# Changing an antibody Fv against a Pseudomonas thioredoxin

The target was thiol reductase thioredoxin from an unclassified Pseudomonas: MKWPIEIHNDDEFQAFISKKTLPVILFFFNGVCDFDGNDTYVIDIINAAYNGKAIYLCVTENNLDPATIELFKKYSINKLPSYAFAIPHRPNEVFTLEKPDCFELGDYLTRFLSFDYGTNS

The starting Fv, with VH and VL each numbered sequentially: VH: QVQLTESGPGLVAPSQSLSITCTVSGFSLTDSSVHWVRQPPGKGLEWLVVIWSDDVADYNSALKSRLSISKDNSKSQVFLKMNSLQTDDTAMYYCARLTEDNYWGQGTTLTVSS VL: DIELTQSPATLSVTPGDSVSLSCRASQSESAEFHWYQQKSHESPRLLIKYASRSVSGIPSRFSGSGSGTDFTLSINSVETEDFGMYFCQQRHGLTYTFGGGTKLEIK

In silico complex, binder last:
């Protein structure tokens, strides 16, 4: 099973966006790279309909690591958890969703993961 | 706090077009999506369309050729248009913010009759 | 597209009875399955989220179960205020589908 891959800086995020043919979703978490808090169904939503439809990354807040601070600042993340959705091979086309509820997150997972981003002419 | 209010023409003749407005308050259209759902008299609910915070829309595929949606973020208004109305388009039309708190307008009735 | 088939179409009960309403999806599903209540002359109200999760302000006599393609709403000891329409709703891809509804009415 594929779990969120932990990253620590924007260079890692951009590398996944540049190298993959799938959407890349970056989870901004407080504490540990898992779905903290009670009764979130994000993992269930992904497993039911979106397993294999994206590359899932996470980063945790770390006020002692300048590279992590710059990543949060670049995407203006001020509330947690938050999510960034990236288009394959388009590192500057990133959509951020700040502290959504699970219905909102489900809407945007569907919006960004129901499209085939493979090569087209 | 969060409120949605529909307004529309009430009665329209067949083959004409519908235009209905959803006015929202308590949240910004730049921060949230809005859905339209209709309900024919005595029948179930039918989802029509969503407009996202960035003005992109996704439509019920069976109705897509007749529907369009737009919004004015500064006026907090969402506009639904439907062409080529038939009598079976007679329904209550709701706009809704389908978050976990789930906010629906009171609905506006459209009657399509000659 | 996904279809949601609700059964029975009408359920006539006496207050105090316990009942179950069924919703069957035509295809394998997302976790985004919800139940709505709609009383006469009212907008729909979210009743149960994610098949089995409680919603704040909803009486505990309402519960949901099921997964995959088969879902059940249970009402333990029906009260007179519970009469009305019940809809299941599911999201699959960009499709928001509602079931045809079950009418709960007094016997």
């Amino acid at each position: 099973m594929k779990w969120p891959i932990e990253i620590h800086n924007d260079d890692e995020f951009q590398a996944f966006i540049s190298k993959k043919t799938l959407p890349v979703i970056l989870f901004f978490f407080n504490g540990v790279c898992d779905f903290d808090g009670n009764d979130t169904y994000v993992i269930d939503i992904i497993n039911a309909a979106y397993n294999g439809k994206a590359i899932y990354l996470c980063v945790t807040e770390n006020n002692l690591d300048p590279a992590t601070i710059e990543l949060f600042k670049k995407y203006s993340i001020n509330k947690l958890p938050s999510y960034a959705f990236a288009i394959p091979h388009r590192p500057n086309e990133v959509f951020t969703l700040e502290k959504p509820d699970c219905f909102e997150l489900g809407d945007y997972l569907t919006r960004f993961l129901s499209f085939d981003y493979g090569t087209n002419s | 706090q969060v409120q949605l209010t529909e307004s529309g023409p009430g009665l329209v003749a067949p083959s004409q077009s519908l235009s209905i407005t959803c006015t929202v308050s308590g949240f910004s259209l730049t921060d949230s999506s809005v859905h339209w759902v209709r309900q024919p008299p005595g029948k179930g609910l039918e989802w029509l369309v969503v407009i996202w915070s960035d003005d992109v829309a996704d439509y019920n595929s069976a109705l897509k050729s007749r529907l369009s949606i737009s919004k004015d973020n500064s006026k907090s208004q969402v506009f639904l248009k439907m062409n080529s109305l038939q009598t079976d388009d007679t329904a209550m039309y709701y706009c809704a913010r389908l978050t976990e708190d789930n906010y629906w307008g009171q609905g506006t009735t459209l009657t399509v009759s000659s | 597209d996904i279809e949601l088939t609700q059964s029975p179409a009408t359920l006539s009960v006496t207050p105090g009875d316990s009942v179950s309403l069924s919703c069957r999806a035509s295809q394998s599903e997302s976790a985004e399955f919800h139940w709505y209540q709609q009383k006469s002359h009212e907008s729909p109200r979210l009743l149960i989220k994610y098949a089995s999760r409680s919603v704040s302000g909803i009486p505990s006599r309402f519960s949901g179960s099921g997964s995959g393609t088969d879902f059940t709403l249970s009402i333990n000891s029906v009260e007179t205020e519970d009469f009305g329409m019940y809809f299941c709703q599911q999201r699959h891809g960009l499709t928001y589908t509602f079931g045809g509804g079950t009418k709960l009415e007094i016997k």

All structures and binding effects described here were computed, and none were measured.

Design 1. VH D54Y scored far below the starting Fv. The aspartate, in CDR-H2, had formed a salt bridge with target R111, and with tyrosine the complex could not be modelled reliably. Trading a small, negatively charged side chain for a bulky neutral one probably cost an important charge pair.

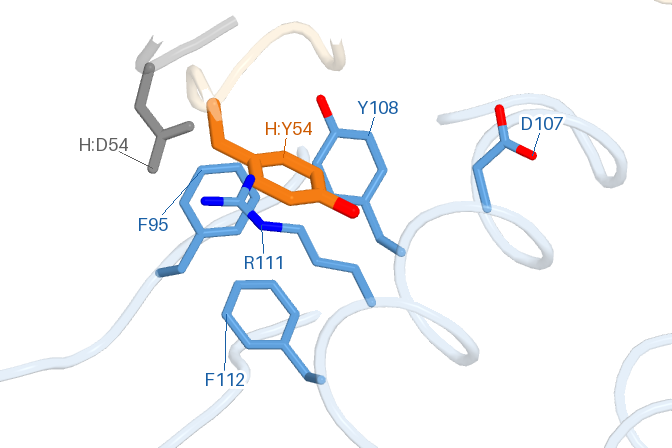
VH D54Y is laid onto the earlier pose near target F95, D107, Y108, R111 and F112, with the old side chain gray, the new one orange and target residues blue. Only one of the repeated predictions is pictured each time, with dashes for its possible hydrogen bonds; some don't hold up in repeat predictions, and the text doesn't count them.

Design 2. VL Y96M was computed to be unfavorable. This CDR-L3 tyrosine had hydrogen-bonded to target D107, and the methionine version had no dependable binding geometry. Methionine lacks a hydroxyl to offer the carboxylate, which may explain the loss.

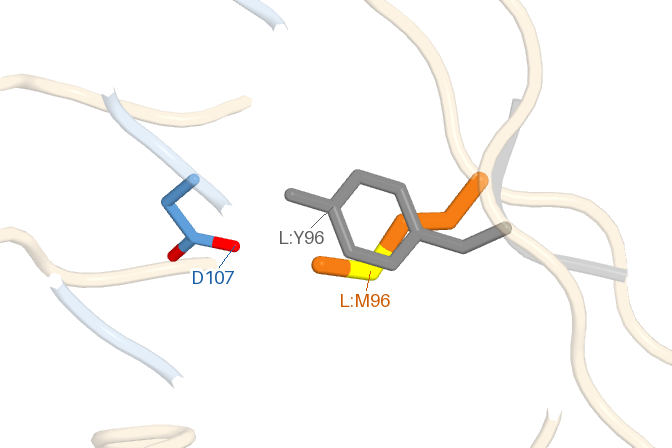
VL Y96M is shown beside target D107.

Design 3. VL S30G+R53K ranked about level with the start, which remained the current lead. In CDR-L1, serine had made no consistent contact, and glycine only grazed target A48. In CDR-L2, lysine lay against target Y41 as arginine had, so one long, positive side chain seemed to stand in for the other.

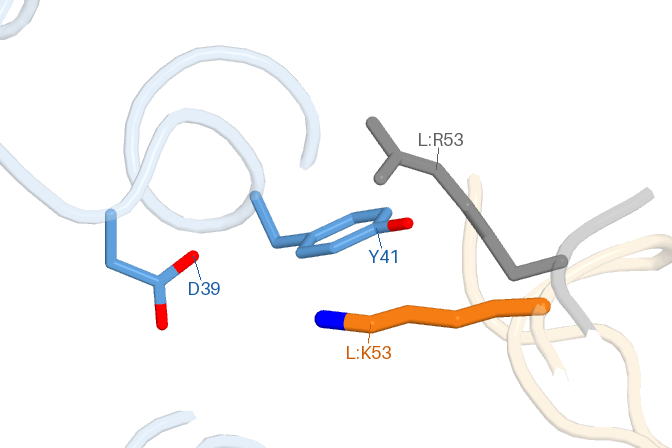
VL R53K is shown with target D39 and Y41.

Design 4. VH D101N ranked worse than the current lead. This CDR-H3 aspartate had only brushed the target's own D101, and asparagine left the docking uncertain. Removing a negative charge near another might have been expected to help, so the contacts do not explain the result.

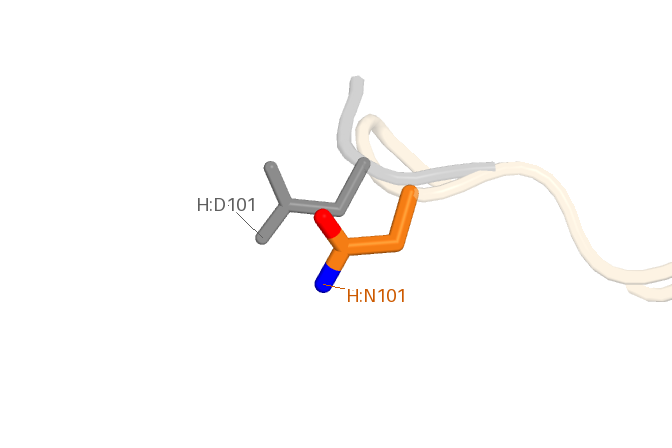
VH D101N is shown with no target residue close enough to draw.

Design 5. VH E100H + VL Y50I was strongly disfavored by the calculation. The CDR-H3 glutamate had rested against target D101 and F103, with a backbone hydrogen bond to D101 despite their like charges. The CDR-L2 tyrosine had covered target Y41, C102 and F103. No trustworthy complex emerged, and with both positions altered together, neither could be singled out.

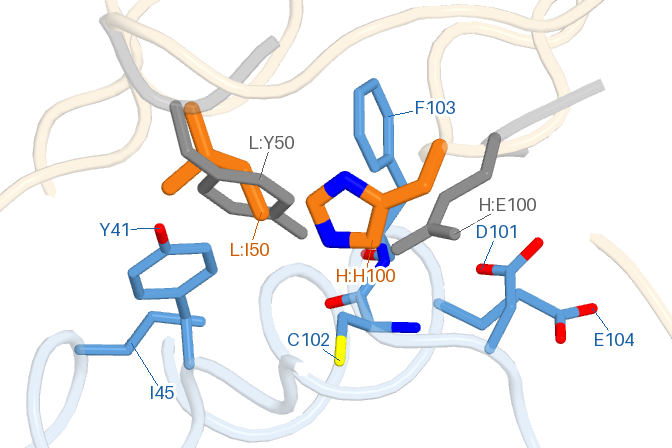
VH E100H + VL Y50I is laid onto the earlier pose among target Y41, I45, D101, C102, F103 and E104.

Design 6. VL S30I scored above the starting Fv and became the current lead. Where serine had no lasting contact, isoleucine lightly touched target A48 and A49. VL A31 gained packing on target Y50, VL Y50 on I45 and VL L94 on F115, while VL R91 lost its packing on D107. A nonpolar side chain suits an alanine-rich stretch of helix, but its touch was so light that the benefit may have come from the surrounding residues settling.

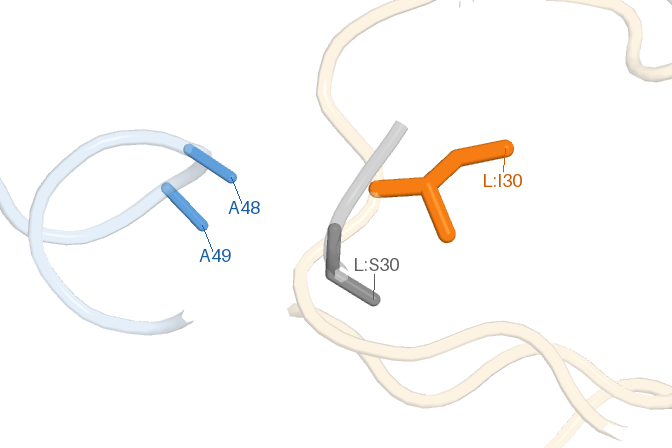
VL S30I is shown next to target A48 and A49.

Design 7. VL R53Y was essentially neutral by the score and was not kept. Tyrosine preserved arginine's packing on target Y41, added packing on T40, and hydrogen-bonded to T40, D44 and the Y41 backbone. Meanwhile, VH W52 lost its packing on target Y108. The extra hydrogen bonds brought no net gain, perhaps because those polar groups were equally well served by water.

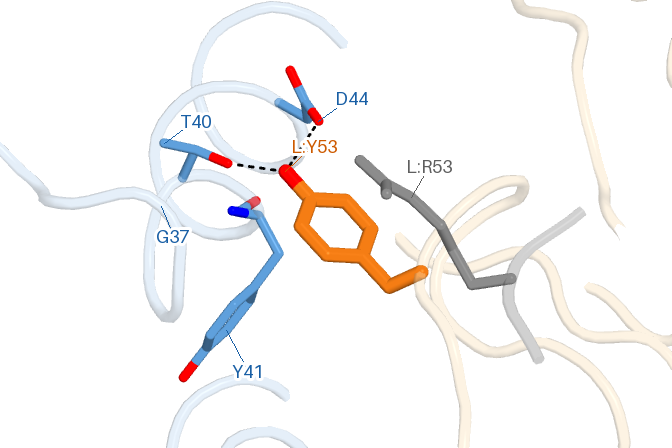
VL R53Y is shown with target G37, T40, Y41 and D44.

Design 8. VL Y50W ranked far worse than the current lead. Tyrosine had fitted against target Y41, I45, C102 and F103, whereas tryptophan yielded no convincing arrangement of the complex. The larger ring system may have been too much for a site enclosed by these helical residues.

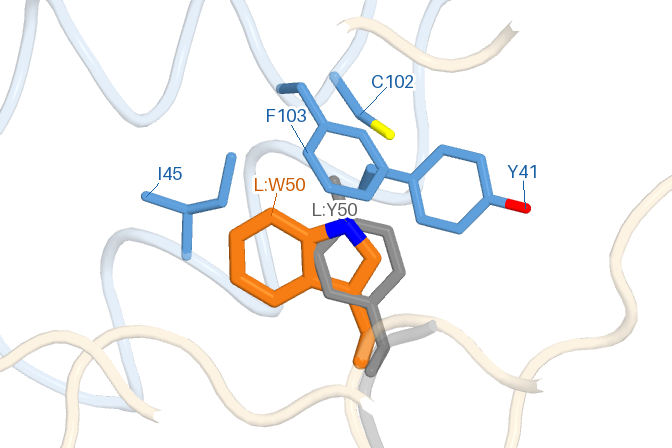
VL Y50W is shown among target Y41, I45, C102 and F103.

Design 9. VH L98W + VL R53Y was far superior by the score, and both changes entered the current lead. In CDR-H3, leucine had skimmed target F103 and D107, and tryptophan did the same while also reaching E104. VL Y53 packed on target Y41 as arginine had, and VL L94 gained a backbone hydrogen bond to T110. Since VL R53Y alone had been neutral, the tryptophan was the likelier source, though the two may have cooperated. Its bulk may have supported the loop, as its light contacts hardly explain so large a gain.

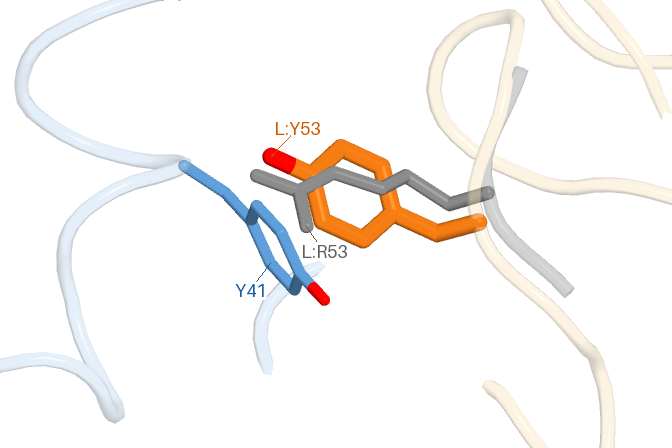
VL R53Y is shown against target Y41.

Design 10. VL E32M+Y50S fell far below the current lead. In CDR-L1, glutamate had packed on target I45, while methionine lay on G106 instead. Serine kept only a faint touch on C102 from the tyrosine's broad contact. VH E100 and VL R91 also lost their packing on target F103. Uncovering this hydrophobic patch was a plausible cause, although the methionine may have contributed.

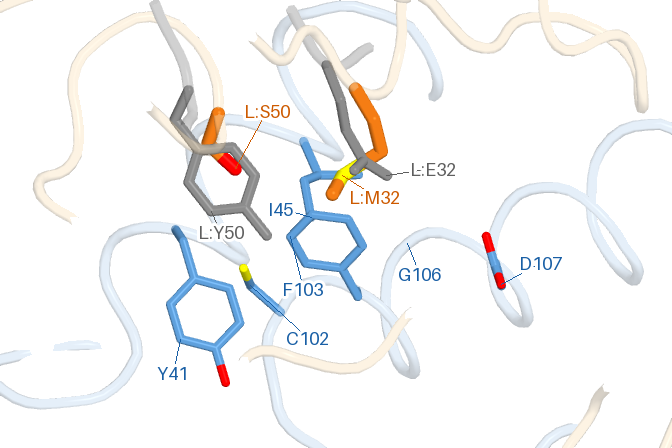
VL E32M+Y50S is shown with target Y41, I45, C102, F103, G106 and D107.

Design 11. VL I30L+Y96W was computed to be very unfavorable. Leucine still grazed target A48 but no longer A49. Tryptophan made no stable contact, giving up tyrosine's hydrogen bond and packing with target D107. The hydrogen bonds from VH H35 to D107 and from VH S53 to Y108 disappeared too. The larger ring may have disturbed this polar network, though the leucine's share was unknown.

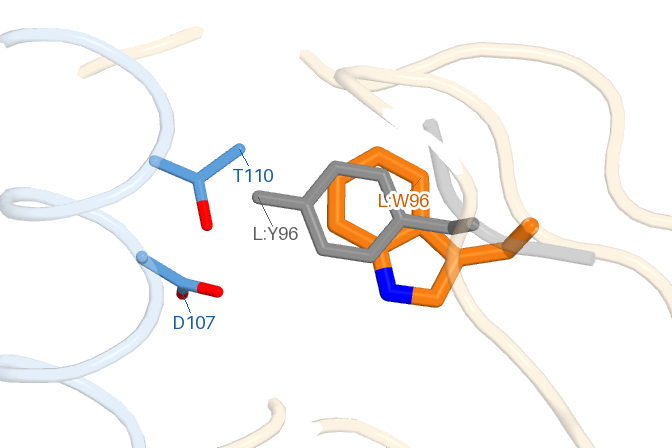
VL Y96W is shown near target D107 and T110.

Design 12. VH T99S + VL Y96W also ranked far worse than the current lead. In CDR-H3, serine exchanged threonine's packing on target E104 for a hydrogen bond to target D101. Tryptophan only just reached D107, and VL L94 lost its backbone hydrogen bonds to T110 and S114. A new bond from VH S33 to D107 did not make up the difference. Tryptophan was never tried alone at VL 96, but every replacement there pointed toward a preference for tyrosine.

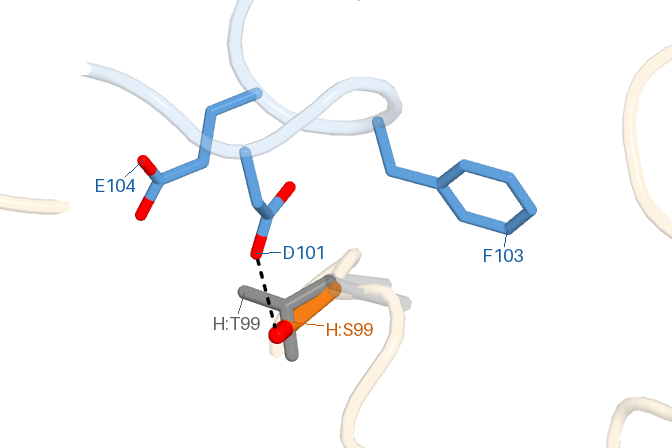
VH T99S is shown with target D101, F103 and E104.

Design 13. The calculation strongly disfavored VL E29V+Y53V. The CDR-L1 glutamate had packed on target A49, a contact that valine failed to hold. At VL 53, valine still met target Y41. Nearby packing shifted, with VL A31 moving from target Y50 to I45, VL E32 leaving I45 and VL Y50 leaving C102. Either short, branched side chain could have unsettled these loops.

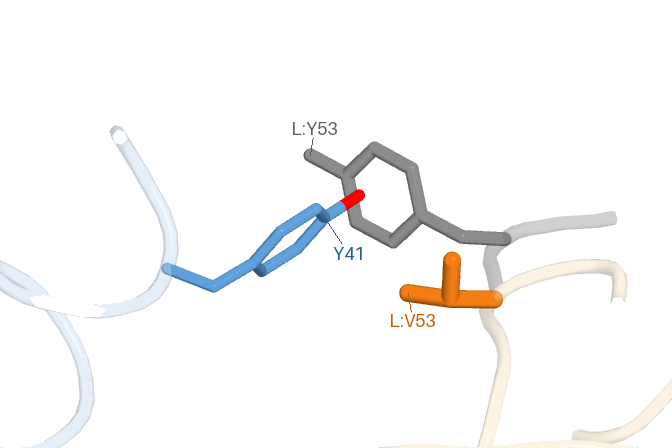
VL Y53V is shown beside target Y41.

Design 14. VH D58G + VL L94V was far inferior by the score. Glycine gave up the CDR-H2 aspartate's marginal contacts with target R111 and F115. In CDR-L3, valine kept leucine's packing on T110 but lost F115 and the backbone hydrogen bonds to T110 and S114. VH H35, W52 and S53 also lost contacts with target D107 or Y108. Valine's shorter reach and glycine's flexibility were both possible causes.

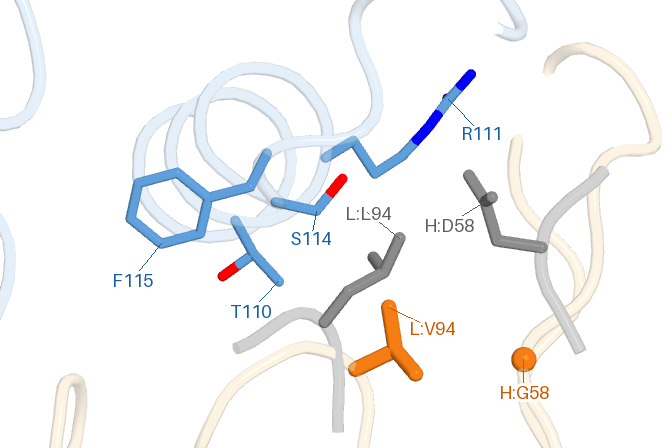
VH D58G + VL L94V is shown with target T110, R111, S114 and F115.

Design 15. VL K49F scored below the current lead. This framework lysine had packed on target F103, and phenylalanine reached both F103 and C102. However, VH H35 lost its hydrogen bond to target D107, VH W52 and S53 lost their hold on Y108, and VL E32 came close to the like charge of D107. The local gain seemed to come at the price of a shifted interface, and losing a positive charge near an acidic surface may also have hurt.

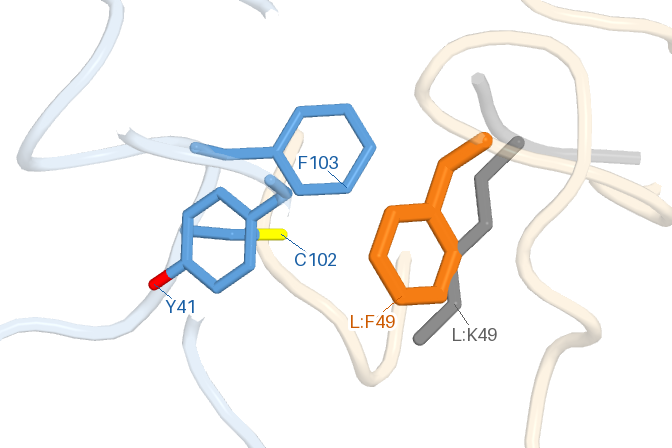
VL K49F is shown near target Y41, C102 and F103.

Design 16. VH S32H+E100W was favored by the calculation, and both changes were kept. In CDR-H1, where serine had no regular partner, histidine hydrogen-bonded to and packed on target E104. Tryptophan retained the backbone hydrogen bond to target D101, removed the like-charge pairing, and lay across N38, Y41, D101 and C102. It gave up glutamate's contact with F103, but VH W98 now packed there and VL R91 bonded to the F103 backbone. Both changes made chemical sense on this acidic surface, and their effects could not be separated.

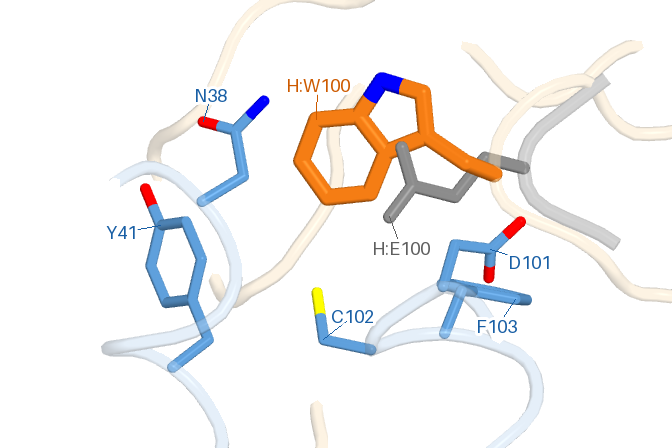
VH E100W is shown with target N38, Y41, D101, C102 and F103.

Design 16 was the best overall, carrying VH S32H+L98W+E100W and VL S30I+R53Y. It ranked far better than the start and had a confidently predicted interface.

Its sequence was: VH: QVQLTESGPGLVAPSQSLSITCTVSGFSLTDHSVHWVRQPPGKGLEWLVVIWSDDVADYNSALKSRLSISKDNSKSQVFLKMNSLQTDDTAMYYCARWTWDNYWGQGTTLTVSS VL: DIELTQSPATLSVTPGDSVSLSCRASQSEIAEFHWYQQKSHESPRLLIKYASYSVSGIPSRFSGSGSGTDFTLSINSVETEDFGMYFCQQRHGLTYTFGGGTKLEIK

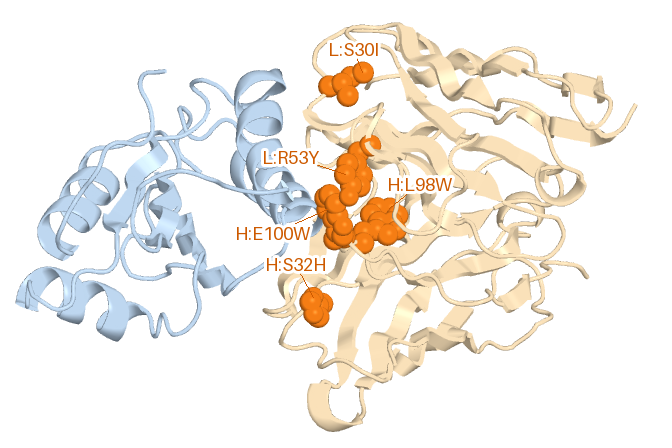
The whole final complex is shown with the target pale blue, the binder pale orange and the side chains that differ from the start as orange spheres.

Against this target, the predictions favored nonpolar cover over Y41, I45, C102 and F103. VL Y50 lay at the center of that patch, with VH W98 and W100 alongside, and isoleucine at VL 30 was preferred to serine near the adjoining alanines. VL 53 was more tolerant, accepting arginine, lysine or tyrosine.

The target's polar groups were best modelled with matched partners. Target D107 took hydrogen bonds from VL Y96 and VH H35 and a salt bridge from VL R91. Target R111 paired with the acidic VH D54, Y108 with VH W52 and S53, and E104 with VH H32 and T99, while the backbone of VL L94 held T110 and S114.

The calculations argued against replacing VH D54, VH D101, VL K49 or VL Y96 with the residues tried, and against enlarging VL Y50. With less certainty, because the changes came in pairs, they also disfavored shrinking VL Y50 or L94. Added contacts were not enough in themselves, especially when the network around target D107 and Y108 was weakened.